Client: The target is a MarR family protein from Roseobacteraceae: MANQTSTGISTTRAQKAVLVQLESQGNRITTLALRLGISKQATSKLVQDLEGKKLVTRVPDPDDSRASLIQFTDAGKAVVETTVLYFEGLELKLGAQIGREDLNLVKAKLKQVANIMDPHGF

The starting minibinder is: MKKKKKFIIFILIILFLLFAFAYEKPPHFGDVYEAMQDFKDLVKDVAENIDDPESQEKFQKKAVSLYKRYLKIKKNYKKLYKKIKQ

Folding the sequences together gives this model.
């Protein structure tokens, strides 16, 4: 069973790092830059790219109208939701095909091998 | 762990990622798309070097690494989703 899930929106690893730091109220670029450990200029470029993709927008900071907060757009929220549903659906769909017990055994064996080959674990 | 069990697990990782990246249509987010491309490269390398025993351990390590990356991407999107819902 195939889902209609493609959005056509691409983000880089650096752009994704910005999105992970966003809070529901939004964040100033200076706060994002500090959390990411990069320059304000680099952060602003990433935000501009994300704005061009319509994933984030700027709104006036209610505590200081001269400043802007960066926050998710509705389209950005929808893409994140679709991506989460894709991941959650993969295990349910595979479990429906091979059985939940067999899927759990596969996951347990993968964990065993990962621990042996790389003791840092998941 | 016996070499036979490591090989079986490698095959299971490849089959799972084939289901995730080839059969399902993942969103074209950058890090999901990048993982999908790296998986396709791994499959190509395996097919071209299937009979080379020196390559087997390398492919197993790459498969485990890619599976861990899949799990990290999934965890990060779950975090993003929780922040959006607050």

Consultant: Every structure and binding effect here is computed, not measured.

Client: Binder Val64 touches target Ala114 and Met117, and binder Ile84 touches target Phe72, Lys77 and Val80. What do p.Val64Leu and p.Ile84Ala do?

Consultant: The design ranks far worse than the start, with no reliable pose. Alanine may leave a hydrophobic patch uncovered, or leucine may crowd its neighbours.

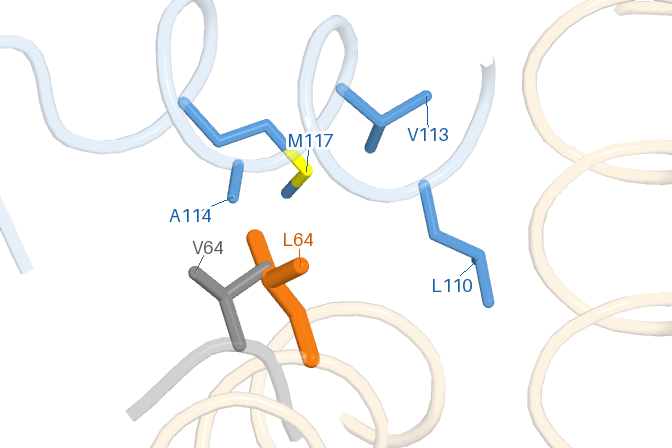
Binder p.Val64Leu near target Ala114 and Met117, with the old side chain gray, the new one orange and target residues blue. The close-ups each come from a single predicted structure, whose polar contacts are dashed; the discussion ignores those that don't recur across predictions.

Client: What about p.Tyr67Glu, p.Lys78Met and p.Leu80Ser? Tyr67 contacts target Leu110, Lys78 grazes Val84 and Glu88, and Leu80 meets Leu19 and Val20.

Consultant: They are predicted to diminish binding greatly, and placement becomes uncertain. Glutamate and serine probably suit their hydrophobic partners poorly.

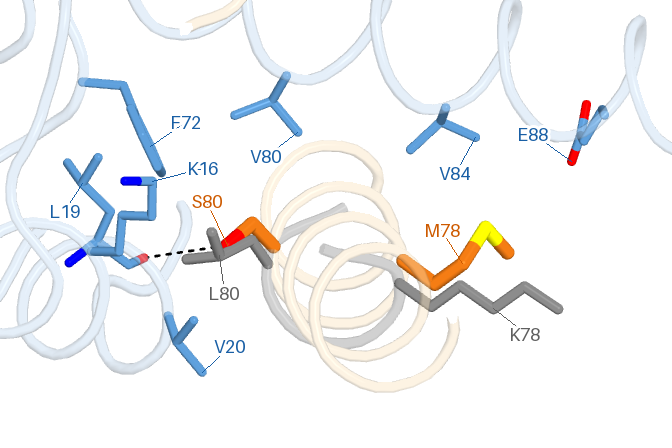
p.Leu80Ser and p.Lys78Met with target Leu19, Val20 and Val84.

Client: And p.Tyr23Ile with p.Lys25Tyr, in the binder's loop? Tyr23 has no consistent partner, while Lys25 brushes target Tyr86.

Consultant: This ranks lower than the start. No dependable pose emerges to explain why.

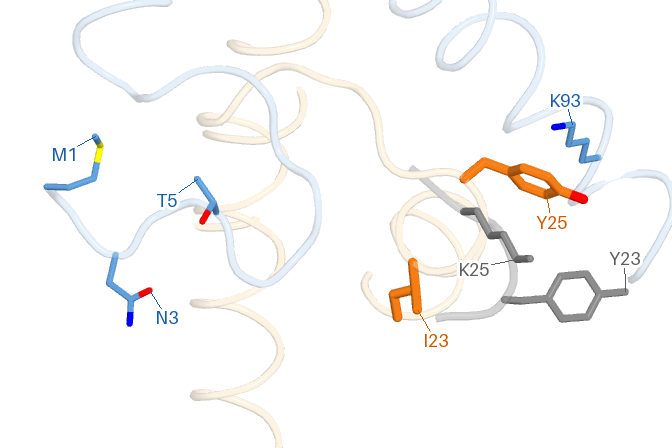
p.Lys25Tyr and p.Tyr23Ile with target Met1, Asn3, Thr5 and Lys93.

Client: How do p.Leu12Lys and p.Phe29Met fare? Leu12 makes no lasting contact, but loop residue Phe29 touches target Thr11, Val79 and Thr83.

Consultant: They rank worse, so the start remains the best design so far. The pose is uncertain; losing the aromatic ring may contribute.

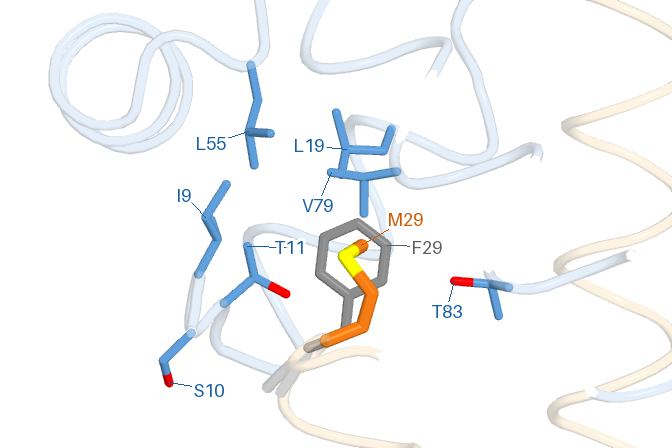
p.Phe29Met with target Thr11, Val79 and Thr83.

Client: What about p.Gly30Glu and p.Leu80Ile? Gly30 skims target Ser10 and Thr11, and Leu80, in helix 3, rests on Leu19 and Val20.

Consultant: The pair is expected to enhance affinity and is carried forward. The pose shifts: binder His28 and Glu30 form backbone hydrogen bonds with target Ile9, and Ile80 additionally reaches target Phe72 and Val80. Either backbone pairing or fuller packing could explain the gain.

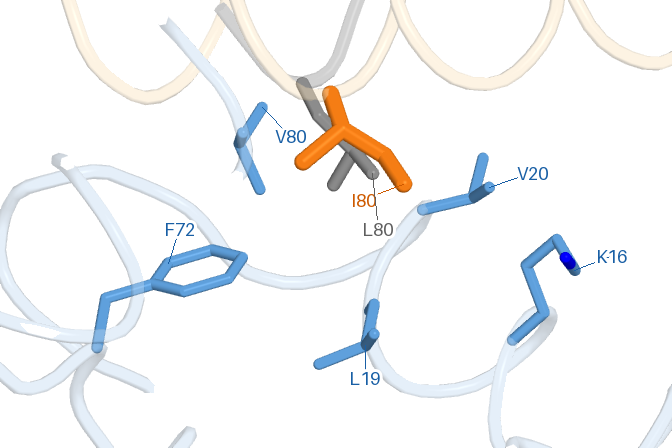
p.Leu80Ile with target Leu19, Val20, Phe72 and Val80.

Client: From there, what do p.Phe21Met and p.Phe29Ile do? Phe21 contacts target Leu90, Lys93, Leu94 and Gln97, while Phe29 now sits among Ile9, Leu55, Val79, Val80 and Thr83.

Consultant: The design ranks lower. Met21 loses target Gln97 but gains a backbone hydrogen bond to Tyr86. Ile29 keeps only Thr83, suggesting it underfills that pocket.

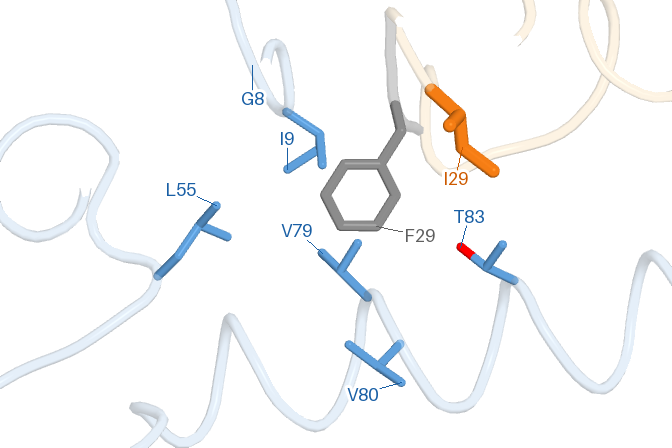
p.Phe29Ile with target Ile9, Leu55 and Thr83.

Client: And p.Pro27Glu, p.Asn76His and p.Tyr81Met? Pro27 lies against target Tyr86, Asn76 grazes Lys16 and Val20, and Tyr81 touches Val80 and Val84 while hydrogen-bonding to Glu81.

Consultant: They are expected to reduce affinity sharply. Glu27 leaves Tyr86, His76 meets Val20, and Met81 packs without the hydrogen bond. Binder His28 loses its backbone pairing, perhaps because proline was shaping the loop.

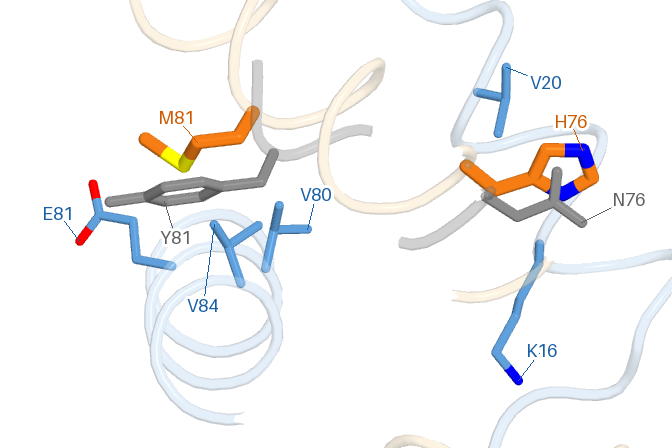
p.Tyr81Met and p.Asn76His with target Val20, Glu81 and Val84.

Client: What of p.Ala22Pro, p.Ile73Met and p.Tyr77Glu? Ala22 brushes target Tyr86 and Leu90, Ile73 contacts Phe87, and Tyr77 contacts Thr83.

Consultant: Together they rank worse. Pro22 grazes target Lys93, Met73 keeps Phe87, and Glu77 gains a salt bridge with Lys16. However, binder His28 and Phe29 lose contacts with target Ile9, which may outweigh that bridge.

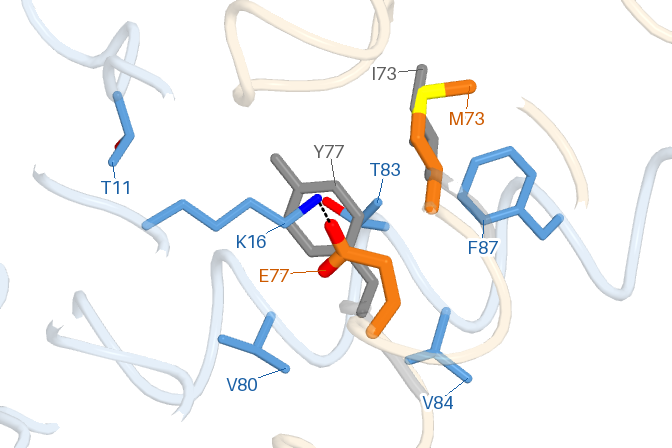
p.Tyr77Glu and p.Ile73Met with target Lys16, Thr83 and Phe87.

Client: How about p.Lys75Tyr and p.Ile84Leu? Lys75 has no regular partner, and Ile84 covers target Phe72, Lys77 and Val80.

Consultant: The design ranks about the same, and neither is kept. Tyr75 stays unengaged and Leu84 covers the same patch, which apparently accepts either isomer.

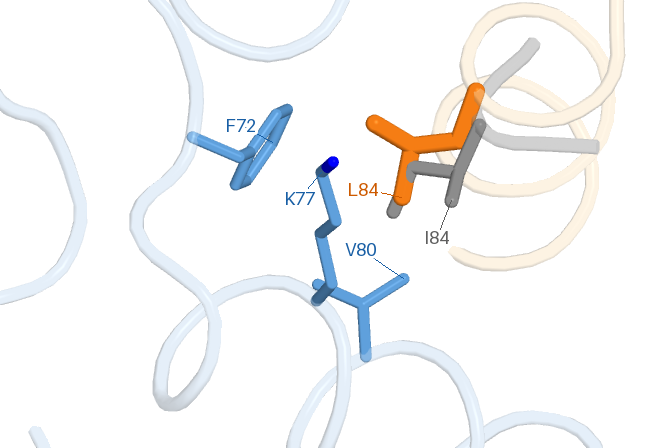
p.Ile84Leu with target Phe72, Lys77 and Val80.

Client: And p.Phe29Ala with p.Tyr67Phe? Phe29 occupies its pocket, and Tyr67 leans on target Leu110.

Consultant: They are predicted to diminish binding. Phe67 keeps Leu110 and adds Lys111, but Ala29 only skims the pocket and binder Glu30 loses its backbone bond. Alanine is probably too small.

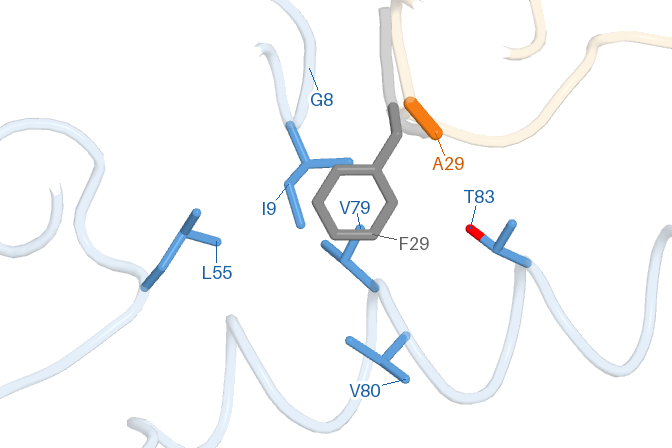
p.Phe29Ala with target Ile9, Leu55 and Val79.

Client: What do p.Phe10Ile and p.Lys25Pro do? Phe10, in helix 1, touches target Val106, and Lys25 sits near the like-charged target Lys93.

Consultant: The design ranks far lower. Neither replacement holds a contact. Lost packing or a constrained loop may outweigh any relief from repulsion.

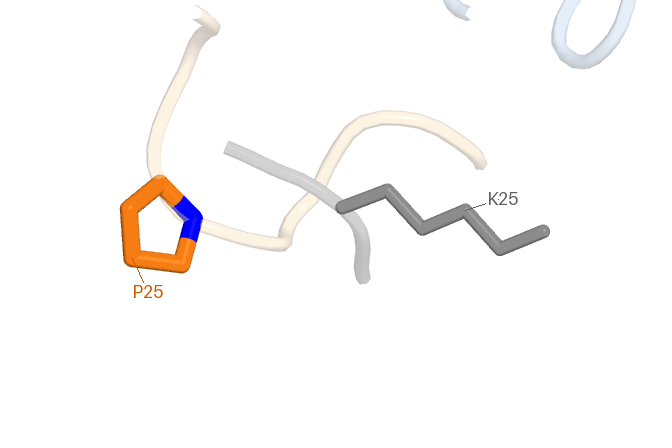
p.Lys25Pro, with the old binder overlaid on the new pose and no target residue near enough to draw.

Client: What about p.Lys68Leu and p.Leu71Glu? Lys68 touches target Ala114 and forms a salt bridge with Asp118, while Leu71 has no stable contact.

Consultant: This ranks better and becomes the best design so far. Leu68 keeps Ala114, and binder Val64 and Lys74 gain packing against target Leu110 and Glu91. Yet the bridge disappears and Glu71 approaches the negative Glu91, so the contacts don't readily explain the gain.

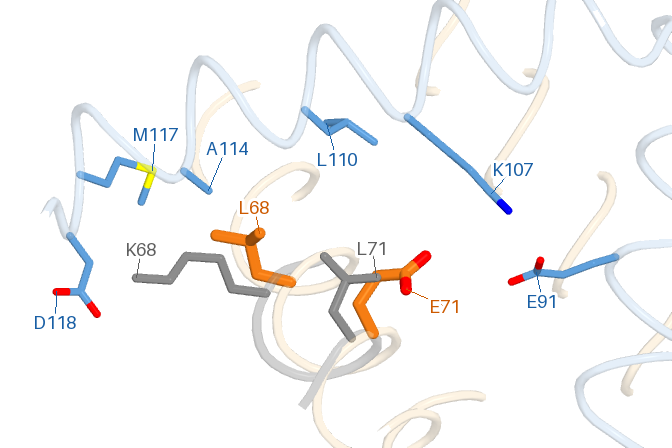
p.Lys68Leu and p.Leu71Glu with target Glu91, Ala114 and Asp118.

Client: And p.Phe10Lys, p.Leu17Met and p.Met36Ala? Phe10 meets target Val106, Leu17 meets Leu94, and Met36 lightly touches Tyr86 and Leu90.

Consultant: They are expected to reduce affinity. Met17 adds target Gln97 and Ile98, but Lys10 and Ala36 disengage. Val106 plausibly prefers a large nonpolar partner.

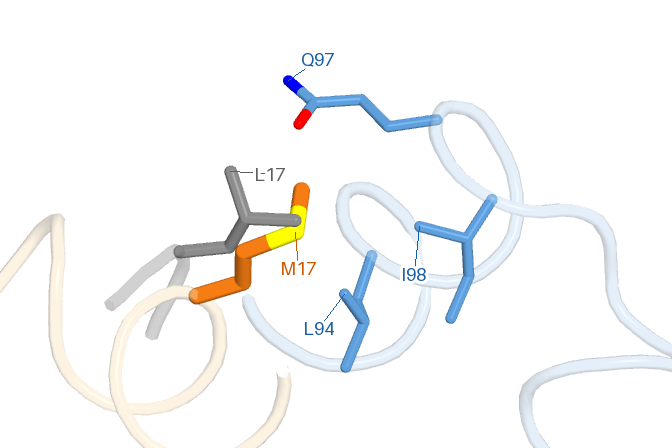
p.Leu17Met with target Leu94, Gln97 and Ile98.

Client: How do p.Asp31Ala and p.Tyr67Leu fare? Asp31 forms a salt bridge with target Lys16, and Tyr67 contacts Leu110.

Consultant: They rank far worse. Leu67 retains Leu110, but Ala31 cannot pair with Lys16, and binder His28 loses its backbone bond. The bridge may help seat the neighbouring loop.

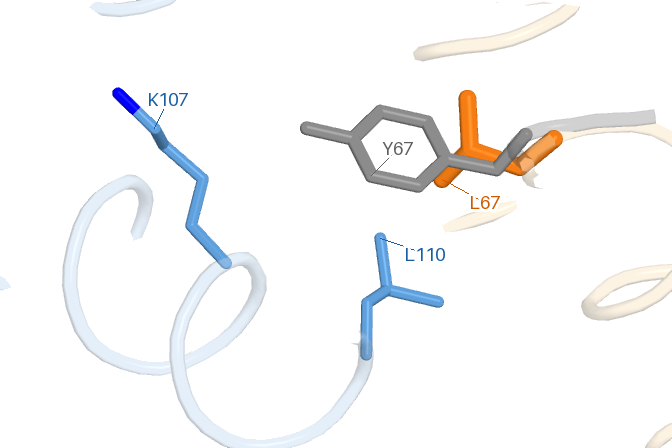
p.Tyr67Leu with target Lys107 and Leu110.

Client: What of p.Ala22Pro, p.Lys25Ser and p.Glu71Pro? Ala22 rests on target Leu90, Lys25 grazes Tyr86, and Glu71 lies near Glu91.

Consultant: They are predicted to diminish binding substantially, leaving no trustworthy pose. Proline lacks a backbone amide hydrogen, so Pro71 may disrupt helix 3.

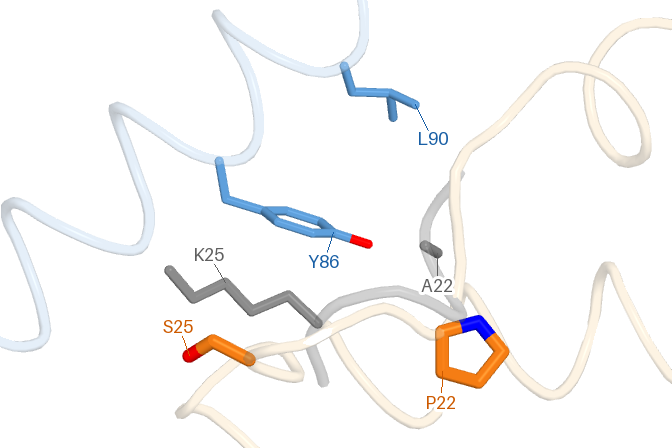
p.Ala22Pro and p.Lys25Ser with target Tyr86 and Leu90.

Client: And p.Phe7Leu with p.Phe29Thr? Phe7 touches target Lys109, and Phe29 fills its pocket.

Consultant: The design ranks much lower. Leu7 loses contact, Thr29 hardly reaches the pocket walls, and the pose shifts. Both replacements may be too small.

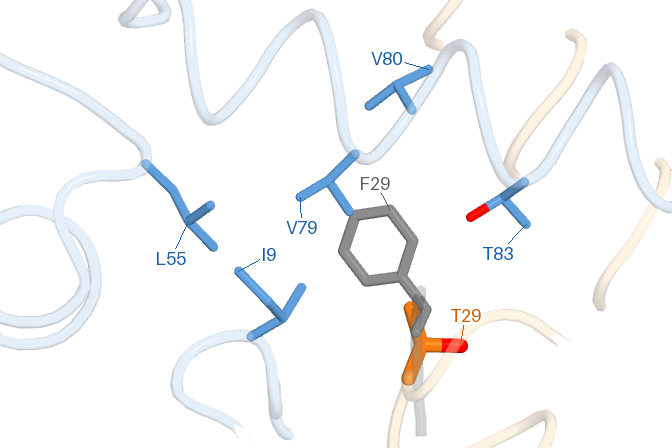
p.Phe29Thr with target Ile9, Val79 and Thr83.

Client: What about p.Ile14Leu and p.Phe29Ala? Ile14 contacts target Leu94, Ile98 and Val106, with Phe29 in the same pocket.

Consultant: These are expected to reduce affinity greatly. Leu14 loses Ile98 and Ala29 merely brushes target Ile9, again suggesting a cost for lost hydrophobic packing.

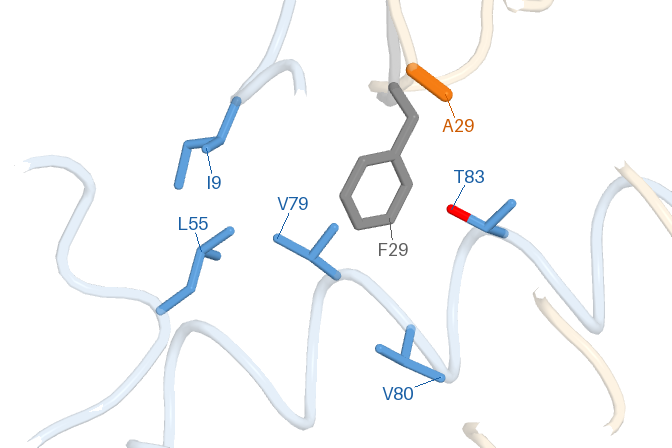
p.Phe29Ala with target Ile9, Leu55 and Val80.

Client: How about p.Phe21Val and p.Phe29Gly? Phe21 lies along target Lys93, Leu94 and Gln97, and Phe29 has its usual pocket contacts.

Consultant: This ranks far worse. Val21 touches only target Leu90 and Lys93, Gly29 vacates the pocket, and the backbone pairing rearranges. Flexible glycine probably cannot anchor the loop.

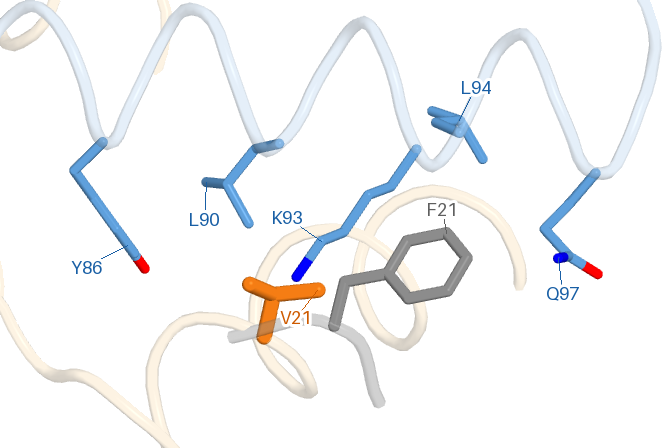
p.Phe21Val with target Leu90, Lys93, Leu94 and Gln97.

Client: And p.Phe19Val, p.Tyr23Asn and p.Ser65Lys? None of the old residues touches the target consistently.

Consultant: They are predicted to boost binding and are kept. Val19 and Lys65 stay unengaged, Asn23 grazes target Tyr86, and binder Leu68 gains target Leu110. The contacts offer no clear explanation, so the effect may be indirect.

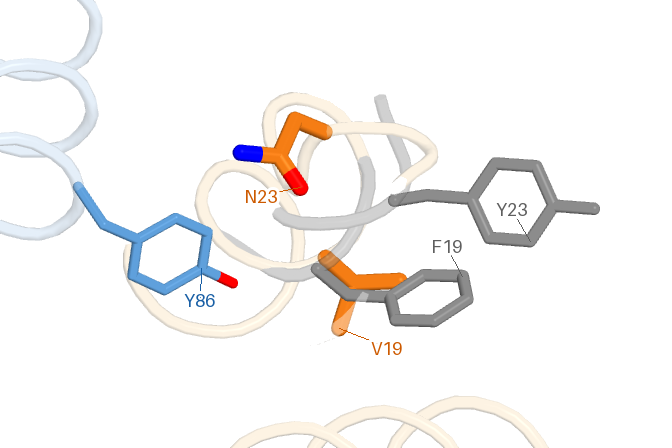
p.Tyr23Asn and p.Phe19Val with target Tyr86, the old binder overlaid on the new pose.

Client: Which design is best overall?

Consultant: That one, which ranks far better than the start and has a confidently predicted interface. It carries p.Phe19Val, p.Tyr23Asn, p.Gly30Glu, p.Ser65Lys, p.Lys68Leu, p.Leu71Glu and p.Leu80Ile.

Its sequence is: MKKKKKFIIFILIILFLLVAFANEKPPHFEDVYEAMQDFKDLVKDVAENIDDPESQEKFQKKAVKLYLRYEKIKKNYKKIYKKIKQ

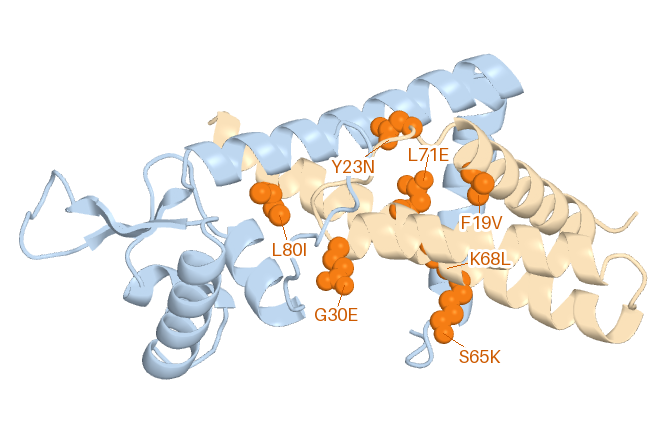
The final complex, with the target pale blue, the binder pale orange and side chains that differ from the start as orange spheres.

Client: What does this target want from a binder?

Consultant: The predictions favor phenylalanine at binder position 29, in the pocket of target Ile9, Leu55, Val79, Val80 and Thr83. Every design replacing it ranks lower, although mutations always come in groups, so individual roles are inferred. Around it, they favor Pro27 against target Tyr86, backbone pairing from His28 and Glu30 to target Ile9, and acidic Asp31 facing target Lys16.

In helix 1, they favor bulky hydrophobic Phe7, Phe10, Ile14 and Phe21 along the target's surface from Lys93 to Val113. In helix 3, they favor Ile80 and isoleucine or leucine at 84 against target Phe72 and Val80, plus Tyr81 hydrogen-bonding to target Glu81. They disfavor shrinking the hydrophobic anchors or making them polar, removing Asp31's charge, and placing proline within helix 3.